# Mutating a minibinder against a DUF1573 protein

The target was a DUF1573 domain-containing protein from Bacteroidota: MKKLLLSLSVVLAVSGVSYAQSHDGQPTATTTAAPATAAPASSLKPENLSFNEEIHDFGTVAEGGDINTEFVFKNTGKEPIIIQSVNVSCGCTSPSWSKDPVLPGKKGIIPVTYHTQGRVGQFNKPITVMSNAGTKVITIKGTVEKAPENSVPTNKSMVKMN

The starting design was a helical minibinder of 93 residues: SDEEEERVFEELMELRKHGVDFAYMRRNADEILEKAEFLIERVENEERKKRLERYYEAMEEALKKGDDKGFTAAFIPFFAVLYMDNYERKERQ

Structure prediction before any mutation:
């Protein structure tokens, strides 16, 4: 409950060490926006990265190959959007997200690849998009199943023991 | 000249692409500020110029404090505004 202690300003004078760790949150979307408060305010907000879909469900796929999707966003703000980083979790890559500024009214692309080899099971992977508009979280999910060409059936060890 | 301005703008764009590498930004901060100042002088829109100057001052202050994150936090929106100005100017030509 008190993990929401948003009042950590008391540690501002200290060079950050004691301050950074008492935050302990899982404020879901990283609330790390605006560490340097001296900069002038931008008119951009996270909502200005306007994605058609924020969760992509691959459904059920066979293990082995890479599966891909593209998250397309429109800049609904009045300033260009610059994607600073796309942080992916294990199993994902984003090989070529939009590096140039995305002008107002224009669209940008964040491709995501999930590597299914060795990852049988359900997955639900958040992808954190950091930009000058703030942080936006998009998600891929689905289920990877062993393919029939696999020589090891489910529970092969039980079968082989006999 | 227009050629010199374009060259400086492109050089600044290349520097910006390292934006999450805070140590790189700090090592190149003097060059970034020099190019930024040159480009600000060529901005005709008064309100836009004032915004760019405020970001420039924030970058200078961050550099003086050794605040690498603060420098980048000001440089990114600075470049976004400058990029839009450059695009709009080219559209009129």
């Amino acid at each position: 409950m008190k993990k929401l202690l948003l009042s950590l300003s008391v540690v501002l004078a200290v060079s950050g060490v004691s301050y950074a760790q008492s935050h302990d949150g899982q404020p879901t979307a990283t609330t790390t926006a605006a560490p340097a408060t001296a900069a002038p305010a931008s008119s951009l907000k996270p909502e200005n990265l306007s994605f058609n879909e924020e969760i992509h469900d691959f459904g059920t796929v066979a293990e082995g190959g890479d599966i891909n999707t593209e998250f397309v966003f429109k800049n609904t703000g009045k300033e260009p959007i610059i994607i600073q980083s796309v942080n992916v979790s294990c199993g994902c890559t984003s090989p070529s997200w939009s590096k140039d500024p995305v002008l107002p009214g224009k669209k940008g692309i964040i491709p995501v690849t999930y590597h299914t080899q060795g990852r049988v099971g359900q997955f639900n992977k958040p992808i954190t998009v950091m930009s000058n508009a703030g942080t936006k979280v998009i998600t891929i999910k689905g289920t990877v199943e062993k393919a029939p060409e696999n020589s090891v059936p489910t529970n092969k060890s039980m079968v082989k023991m006999n | 000249s227009d050629e010199e301005e374009e060259r400086v703008f492109e050089e600044l764009m290349e520097l910006r692409k390292h934006g999450v590498d805070f140590a790189y930004m700090r090592r190149n901060a003097d060059e970034i500020l020099e190019k930024a100042e040159f480009l600000i002088e060529r901005v005709e829109n008064e309100e836009r110029k004032k915004r760019l100057e405020r970001y420039y001052e924030a970058m200078e202050e961050a550099l003086k404090k050794g605040d690498d994150k603060g420098f980048t936090a000001a440089f990114i929106p600075f470049f976004a505004v400058l990029y839009m100005d450059n695009y709009e100017r080219k559209e009129r030509q």

The site combined proline-rich loops with a stretch of strand. Along the binder's fourth helix, I76, A80, Y83, M84 and Y87 covered target P80, I82, Q84, P101, L103, P104 and N132. Binder R16, in the first helix, reached target I82 and K99, while the third helix met target P40 and E79.

All structures and binding effects here came from computation rather than experiment. Each variant was made from the incumbent, the best design so far, and compared with it.

## R16W, R54M and F79S

The variant carrying R16W, R54M and F79S was predicted to bind far more weakly. Binder R16 had rested on target I82 and hydrogen-bonded to the K99 backbone, R54 had met target P40, and F79 had grazed target I82 and P101. The variant could not be placed reliably, so its contacts were unknown.

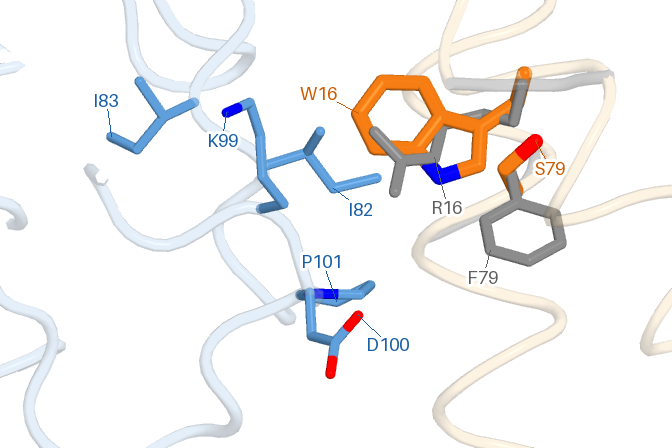
R16W and F79S on the incumbent's pose, with old side chains gray, new ones orange, and target residues including I82, K99 and P101 blue. Each close-up shows one of several predicted models, with close polar atoms joined by dashes; the text goes by what most predictions agree on, which may be fewer bonds.

## R51M, E61D and Y87T

Together, R51M, E61D and Y87T were expected to make a much weaker binder. No trustworthy pose emerged, but methionine could not have kept R51's salt bridge to target E79, and threonine may have been too short to replace Y87 against target L103. Binder E61 had made no lasting contact.

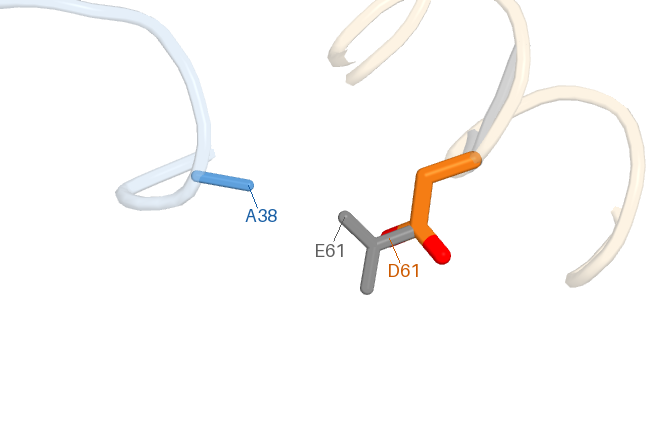
E61D near target A38, laid onto the incumbent's pose.

## A73G, I76R and Y83F

With A73G, I76R and Y83F, the design was predicted to bind far more weakly. Binder I76 had nestled against target I82, Q84 and N132, and Y83 against target P101 and L103. The new pose was uncertain. A charge at 76 might have disrupted packing, or glycine might have loosened the fourth helix.

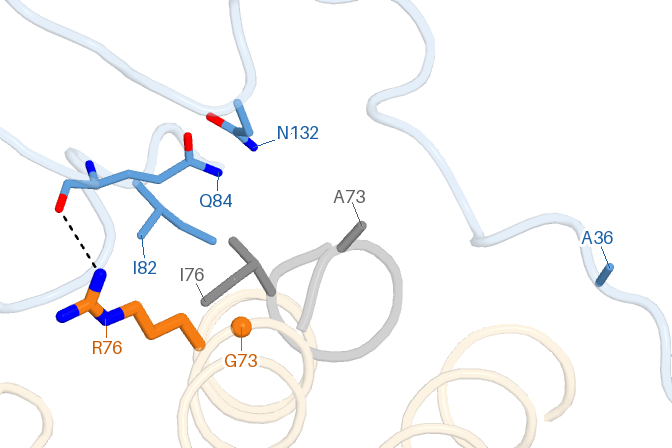
I76R and A73G with target A36, I82, Q84 and N132.

## Y55F, D67T and A80T

The Y55F, D67T and A80T variant was expected to be a weaker binder. It adopted a different pose, in which binder residue 55 lost target P40 and residue 67 remained out of contact. Binder A80 had touched target P80 and I82, whereas T80 met I82 and N132 and hydrogen-bonded to Q84. The new bond apparently did not make up for the rearrangement.

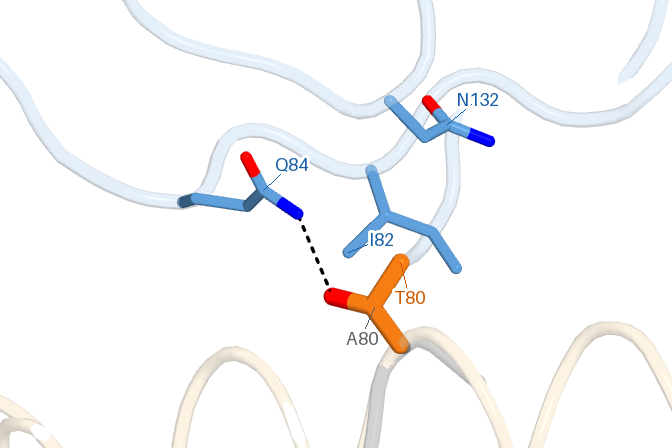
A80T with target I82, Q84 and N132, in the variant's pose.

## V20S, E57R and L63K

V20S, E57R and L63K left predicted binding about the same. In a shifted pose, the binder's smaller S20 only brushed target Q84, where valine had sat snugly, while binder Y55 gained a possibly compensating hydrogen bond to the target's P40 backbone. Positions 57 and 63 stayed off the interface.

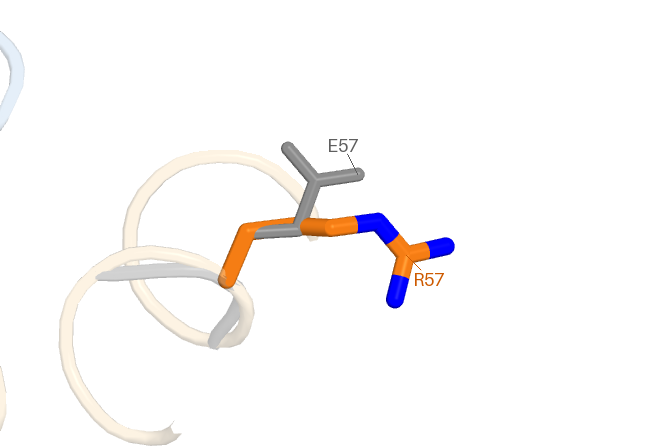
E57R, with no target residue near enough to draw.

## R54W

R54W alone was predicted to bind more tightly and became the incumbent. In the third helix, arginine had leaned on target P40. Tryptophan spread across A38, A39 and P40 and hydrogen-bonded to the A38 backbone. Its broad ring and NH donor probably suited a loop whose small side chains left the backbone accessible. As the pose adjusted, binder R51 also reached target P40, while V20 loosened from target Q84.

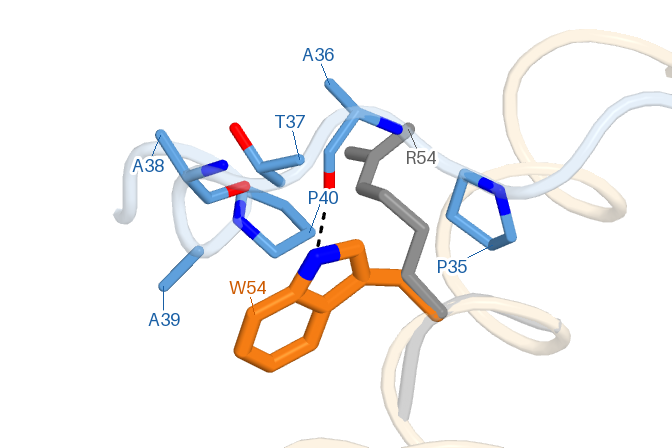
R54W beside target residues P35 through P40.

## G19V and M84L

Adding G19V and M84L was expected to give a weaker binder. Leucine kept methionine's contacts with target P80 and P104, and loop residue 19 still did not engage the target. However, the pose moved and binder R16 lost its hold on target I82, a possible indirect cost.

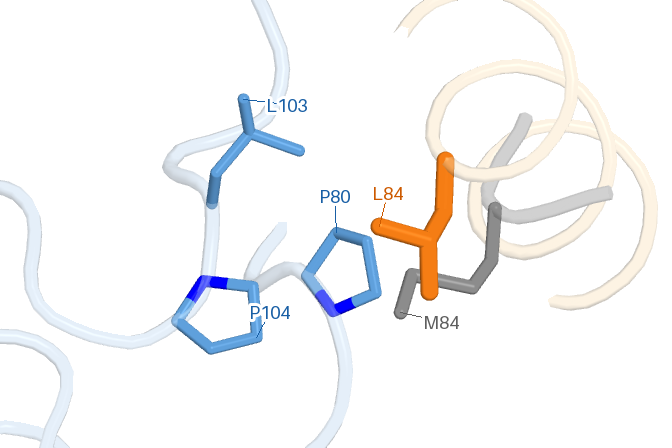
M84L with target P80, L103 and P104.

## R16I and E53K

The R16I and E53K variant was predicted to bind about as tightly as the incumbent. Isoleucine gave up both target I82 and the hydrogen bond to K99, while position 53 had no stable partner before or after. Arginine's contacts therefore looked dispensable, though neither mutation was kept.

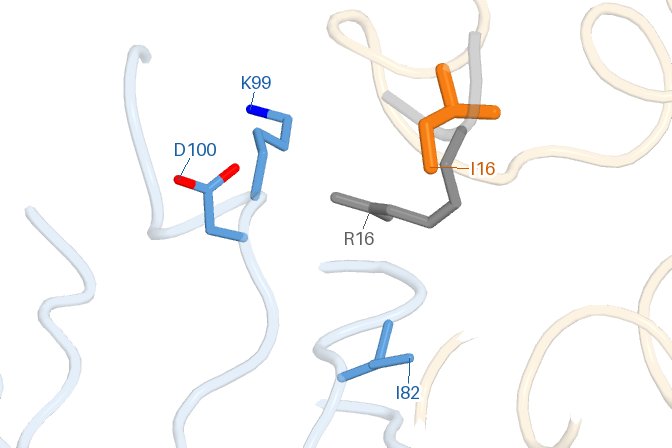
R16I with target I82, K99 and D100.

## E57M, M84F and Y87E

A much weaker binder was expected from E57M, M84F and Y87E. Binder residue 57 lost the contact it had in the incumbent with target P35. F84 added target L103 to P80 and P104, and E87 still reached L103. A carboxylate beside that leucine may have been costly, but its effect was not isolated.

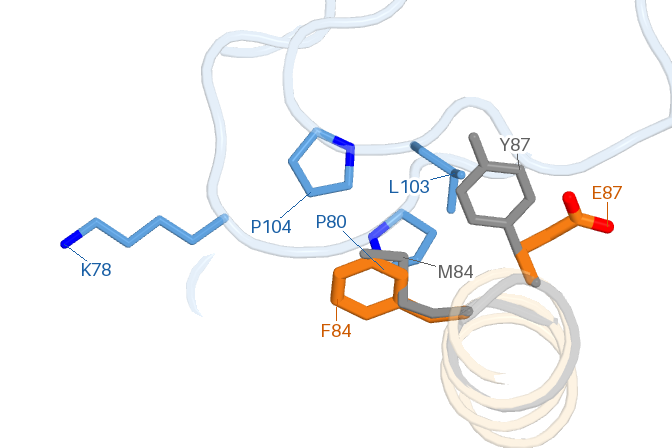
M84F and Y87E with target K78, P80, L103 and P104.

## G19V

On its own, G19V was predicted to bind far more weakly. Neither residue held onto the target, yet the pose shifted and binder R16 again came away from target I82. Glycine allows backbone shapes that valine resists, so the loop may have moved unfavorably in this sequence context.

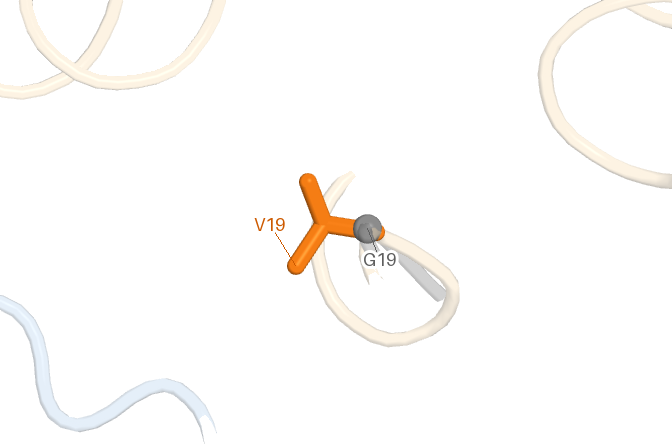
G19V, with no target residue within drawing range.

## R16F, W54E and M84L

Combining R16F, W54E and M84L gave a variant expected to be a weaker binder. E54 merely skimmed target P40, surrendering tryptophan's packing and hydrogen bond, and binder R51 lost P40 too. F16 kept target I82 without the K99 bond, while L84 traded target P104 for L103. Losing the tryptophan was a plausible cause, given its earlier benefit.

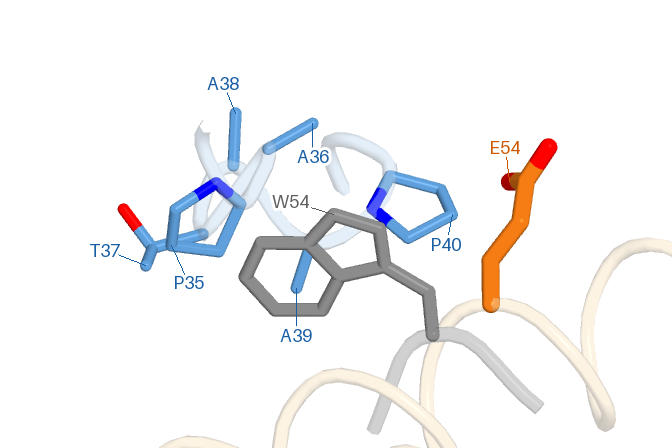
W54E beside target residues P35 through P40.

## D30E and M84L

D30E with M84L made little difference to predicted binding, and the incumbent stayed. Position 30, in the second helix, lay outside the interface. Binder L84 retained target P80 but not P104, suggesting that leucine was tolerable here.

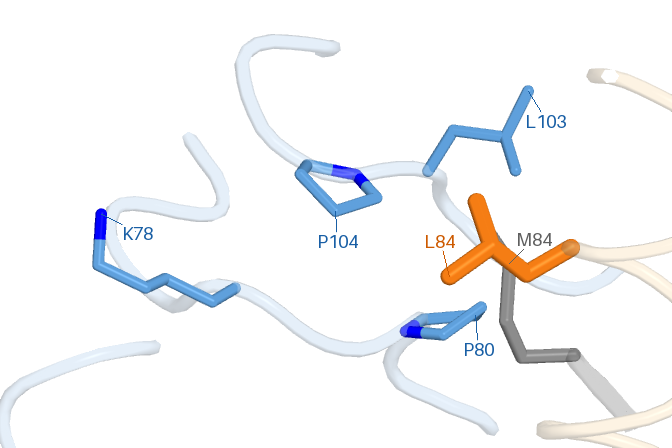
M84L with target K78, P80, L103 and P104.

## R16Y and Y87M

The R16Y and Y87M variant was predicted to bind more weakly. Y16 preserved arginine's contacts with target I82 and the K99 backbone, M87 stayed against target L103, and binder M84 gained L103 as the pose moved. These contacts did not explain the decline.

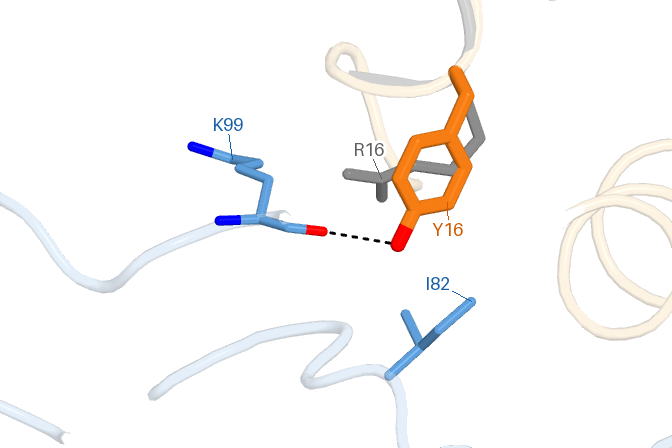
R16Y with target I82 and K99.

## R16M and F38Y

R16M and F38Y were expected to make a stronger binder, and both joined R54W in the incumbent. M16 gave up the hydrogen bond to target K99 but lay against both I82 and P101, a nonpolar pair that could suit a flexible, uncharged chain. Second-helix position 38 made no persistent target contact either way, although an indirect contribution remained possible.

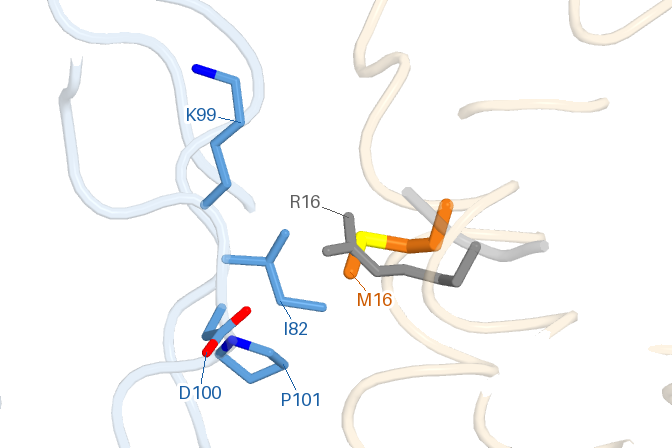
R16M with target I82, K99, D100 and P101.

## M16W and K17Q

With M16W and K17Q, the design was predicted to bind much more weakly. W16 kept target I82 but exchanged P101 for K99, and binder F79 lost its contact with I82. Q17 still touched target K99 but lacked lysine's salt bridge to D100. Extra bulk, lost charge or both could have been responsible.

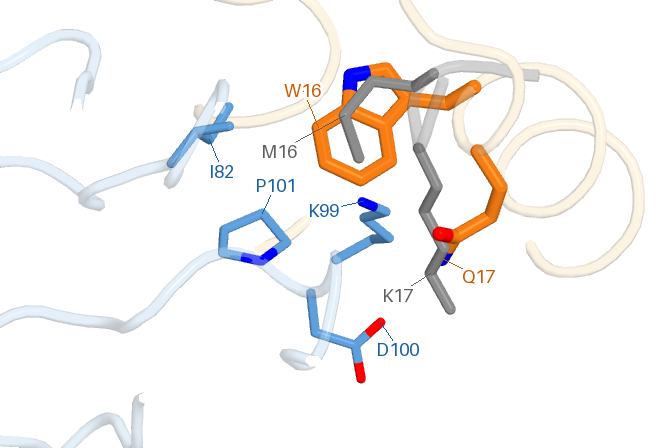
M16W and K17Q with target I82, K99, D100 and P101.

## M13R, R51E and Y83E

The M13R, R51E and Y83E variant was expected to be a weaker binder. Binder M13 had rested on target D100, whereas arginine only grazed D100 and P101. E51 kept target P40 but lost the salt bridge to E79, whose charge it now shared. E83 held target P101 but not L103, so each mutation gave something up.

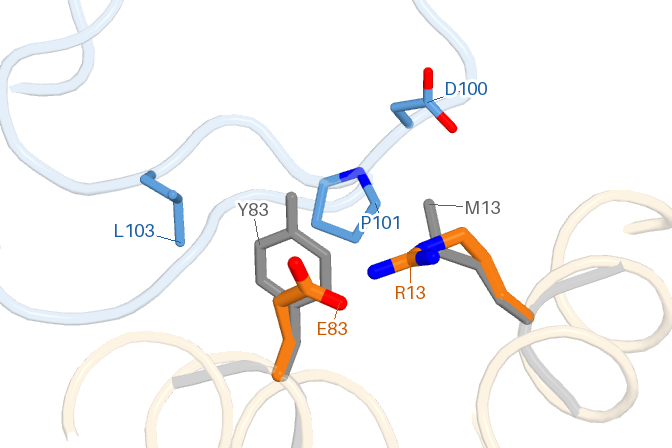
Y83E and M13R with target D100, P101 and L103.

## I76D and A80Y

I76D and A80Y produced a variant predicted to bind far more weakly. It had no dependable pose. Aspartate put a charge where isoleucine had met target I82, Q84 and N132, and tyrosine may have overfilled the space where alanine lightly touched target P80, I82 and N132.

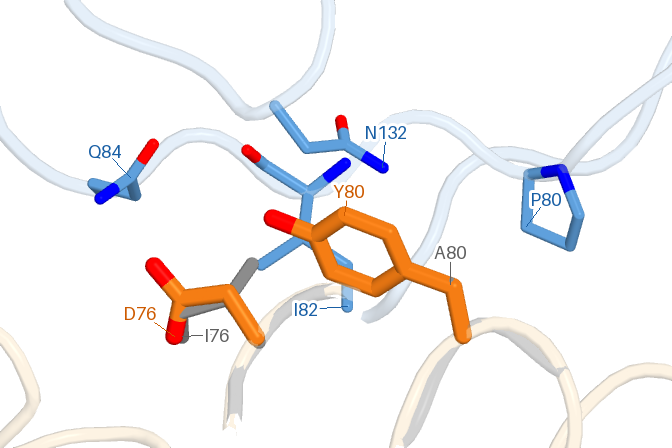
A80Y and I76D on the incumbent's pose, with target P80, I82, Q84 and N132.

## M13L, G19V and V20S

The M13L, G19V and V20S variant was predicted to bind more tightly and became the incumbent. In a shifted pose, binder residue 13 moved from target D100 to P101, a more natural partner for leucine. V19 settled against target Q84, which glycine had only brushed. S20 kept light contacts with target Q84 and S85 and also grazed W97. G19V had hurt earlier, so its new neighbors, perhaps S20 or M16, may have accommodated it.

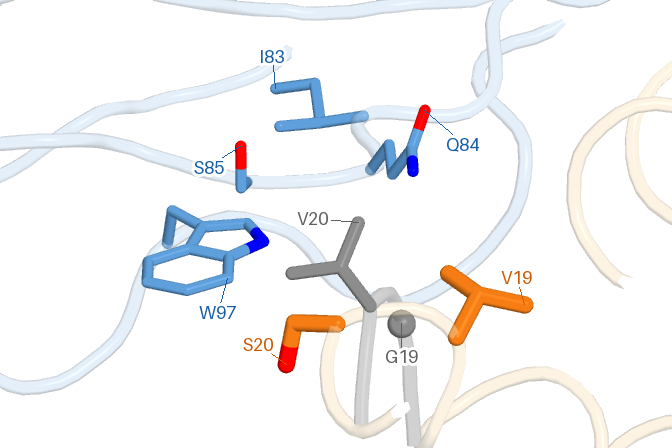
V20S and G19V with target I83, Q84, S85 and W97.

## The design with M13L, R16M, G19V, V20S, F38Y and R54W

That last variant was the best overall: SDEEEERVFEELLELMKHVSDFAYMRRNADEILEKAEYLIERVENEERKKRLEWYYEAMEEALKKGDDKGFTAAFIPFFAVLYMDNYERKERQ

It was predicted to bind far more tightly than the starting design, with a confidently modelled interface. Binder W54 now hydrogen-bonded to the backbone of target T37, and E53 touched target L5.

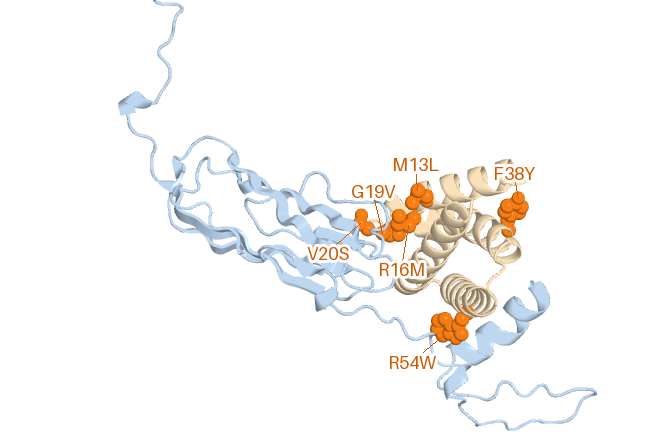
The final complex, with the target pale blue, the binder pale orange and side chains changed from the start as orange spheres.

## What this target wants

The predictions favored a nonpolar and aromatic face on the binder's fourth helix: I76 and F79 around target I82, Y83 and Y87 on target L103, and methionine or leucine at 84 against target P80. Beside it, they favored medium-sized hydrophobic chains at binder positions 13 and 16, against target P101. The clearest single gain was tryptophan at 54, covering target A38 through P40. The best design also kept positive charges at 17 and 51, opposite target D100 and E79.

Predicted binding suffered in variants that removed those charges, put charged residues at 76, 83 or 87, enlarged A80 or placed an aromatic ring at 16, although all those mutations came with others. Valine at 19 was favored only in the final combination, where it reached target Q84, and the predictions argued against introducing it alone.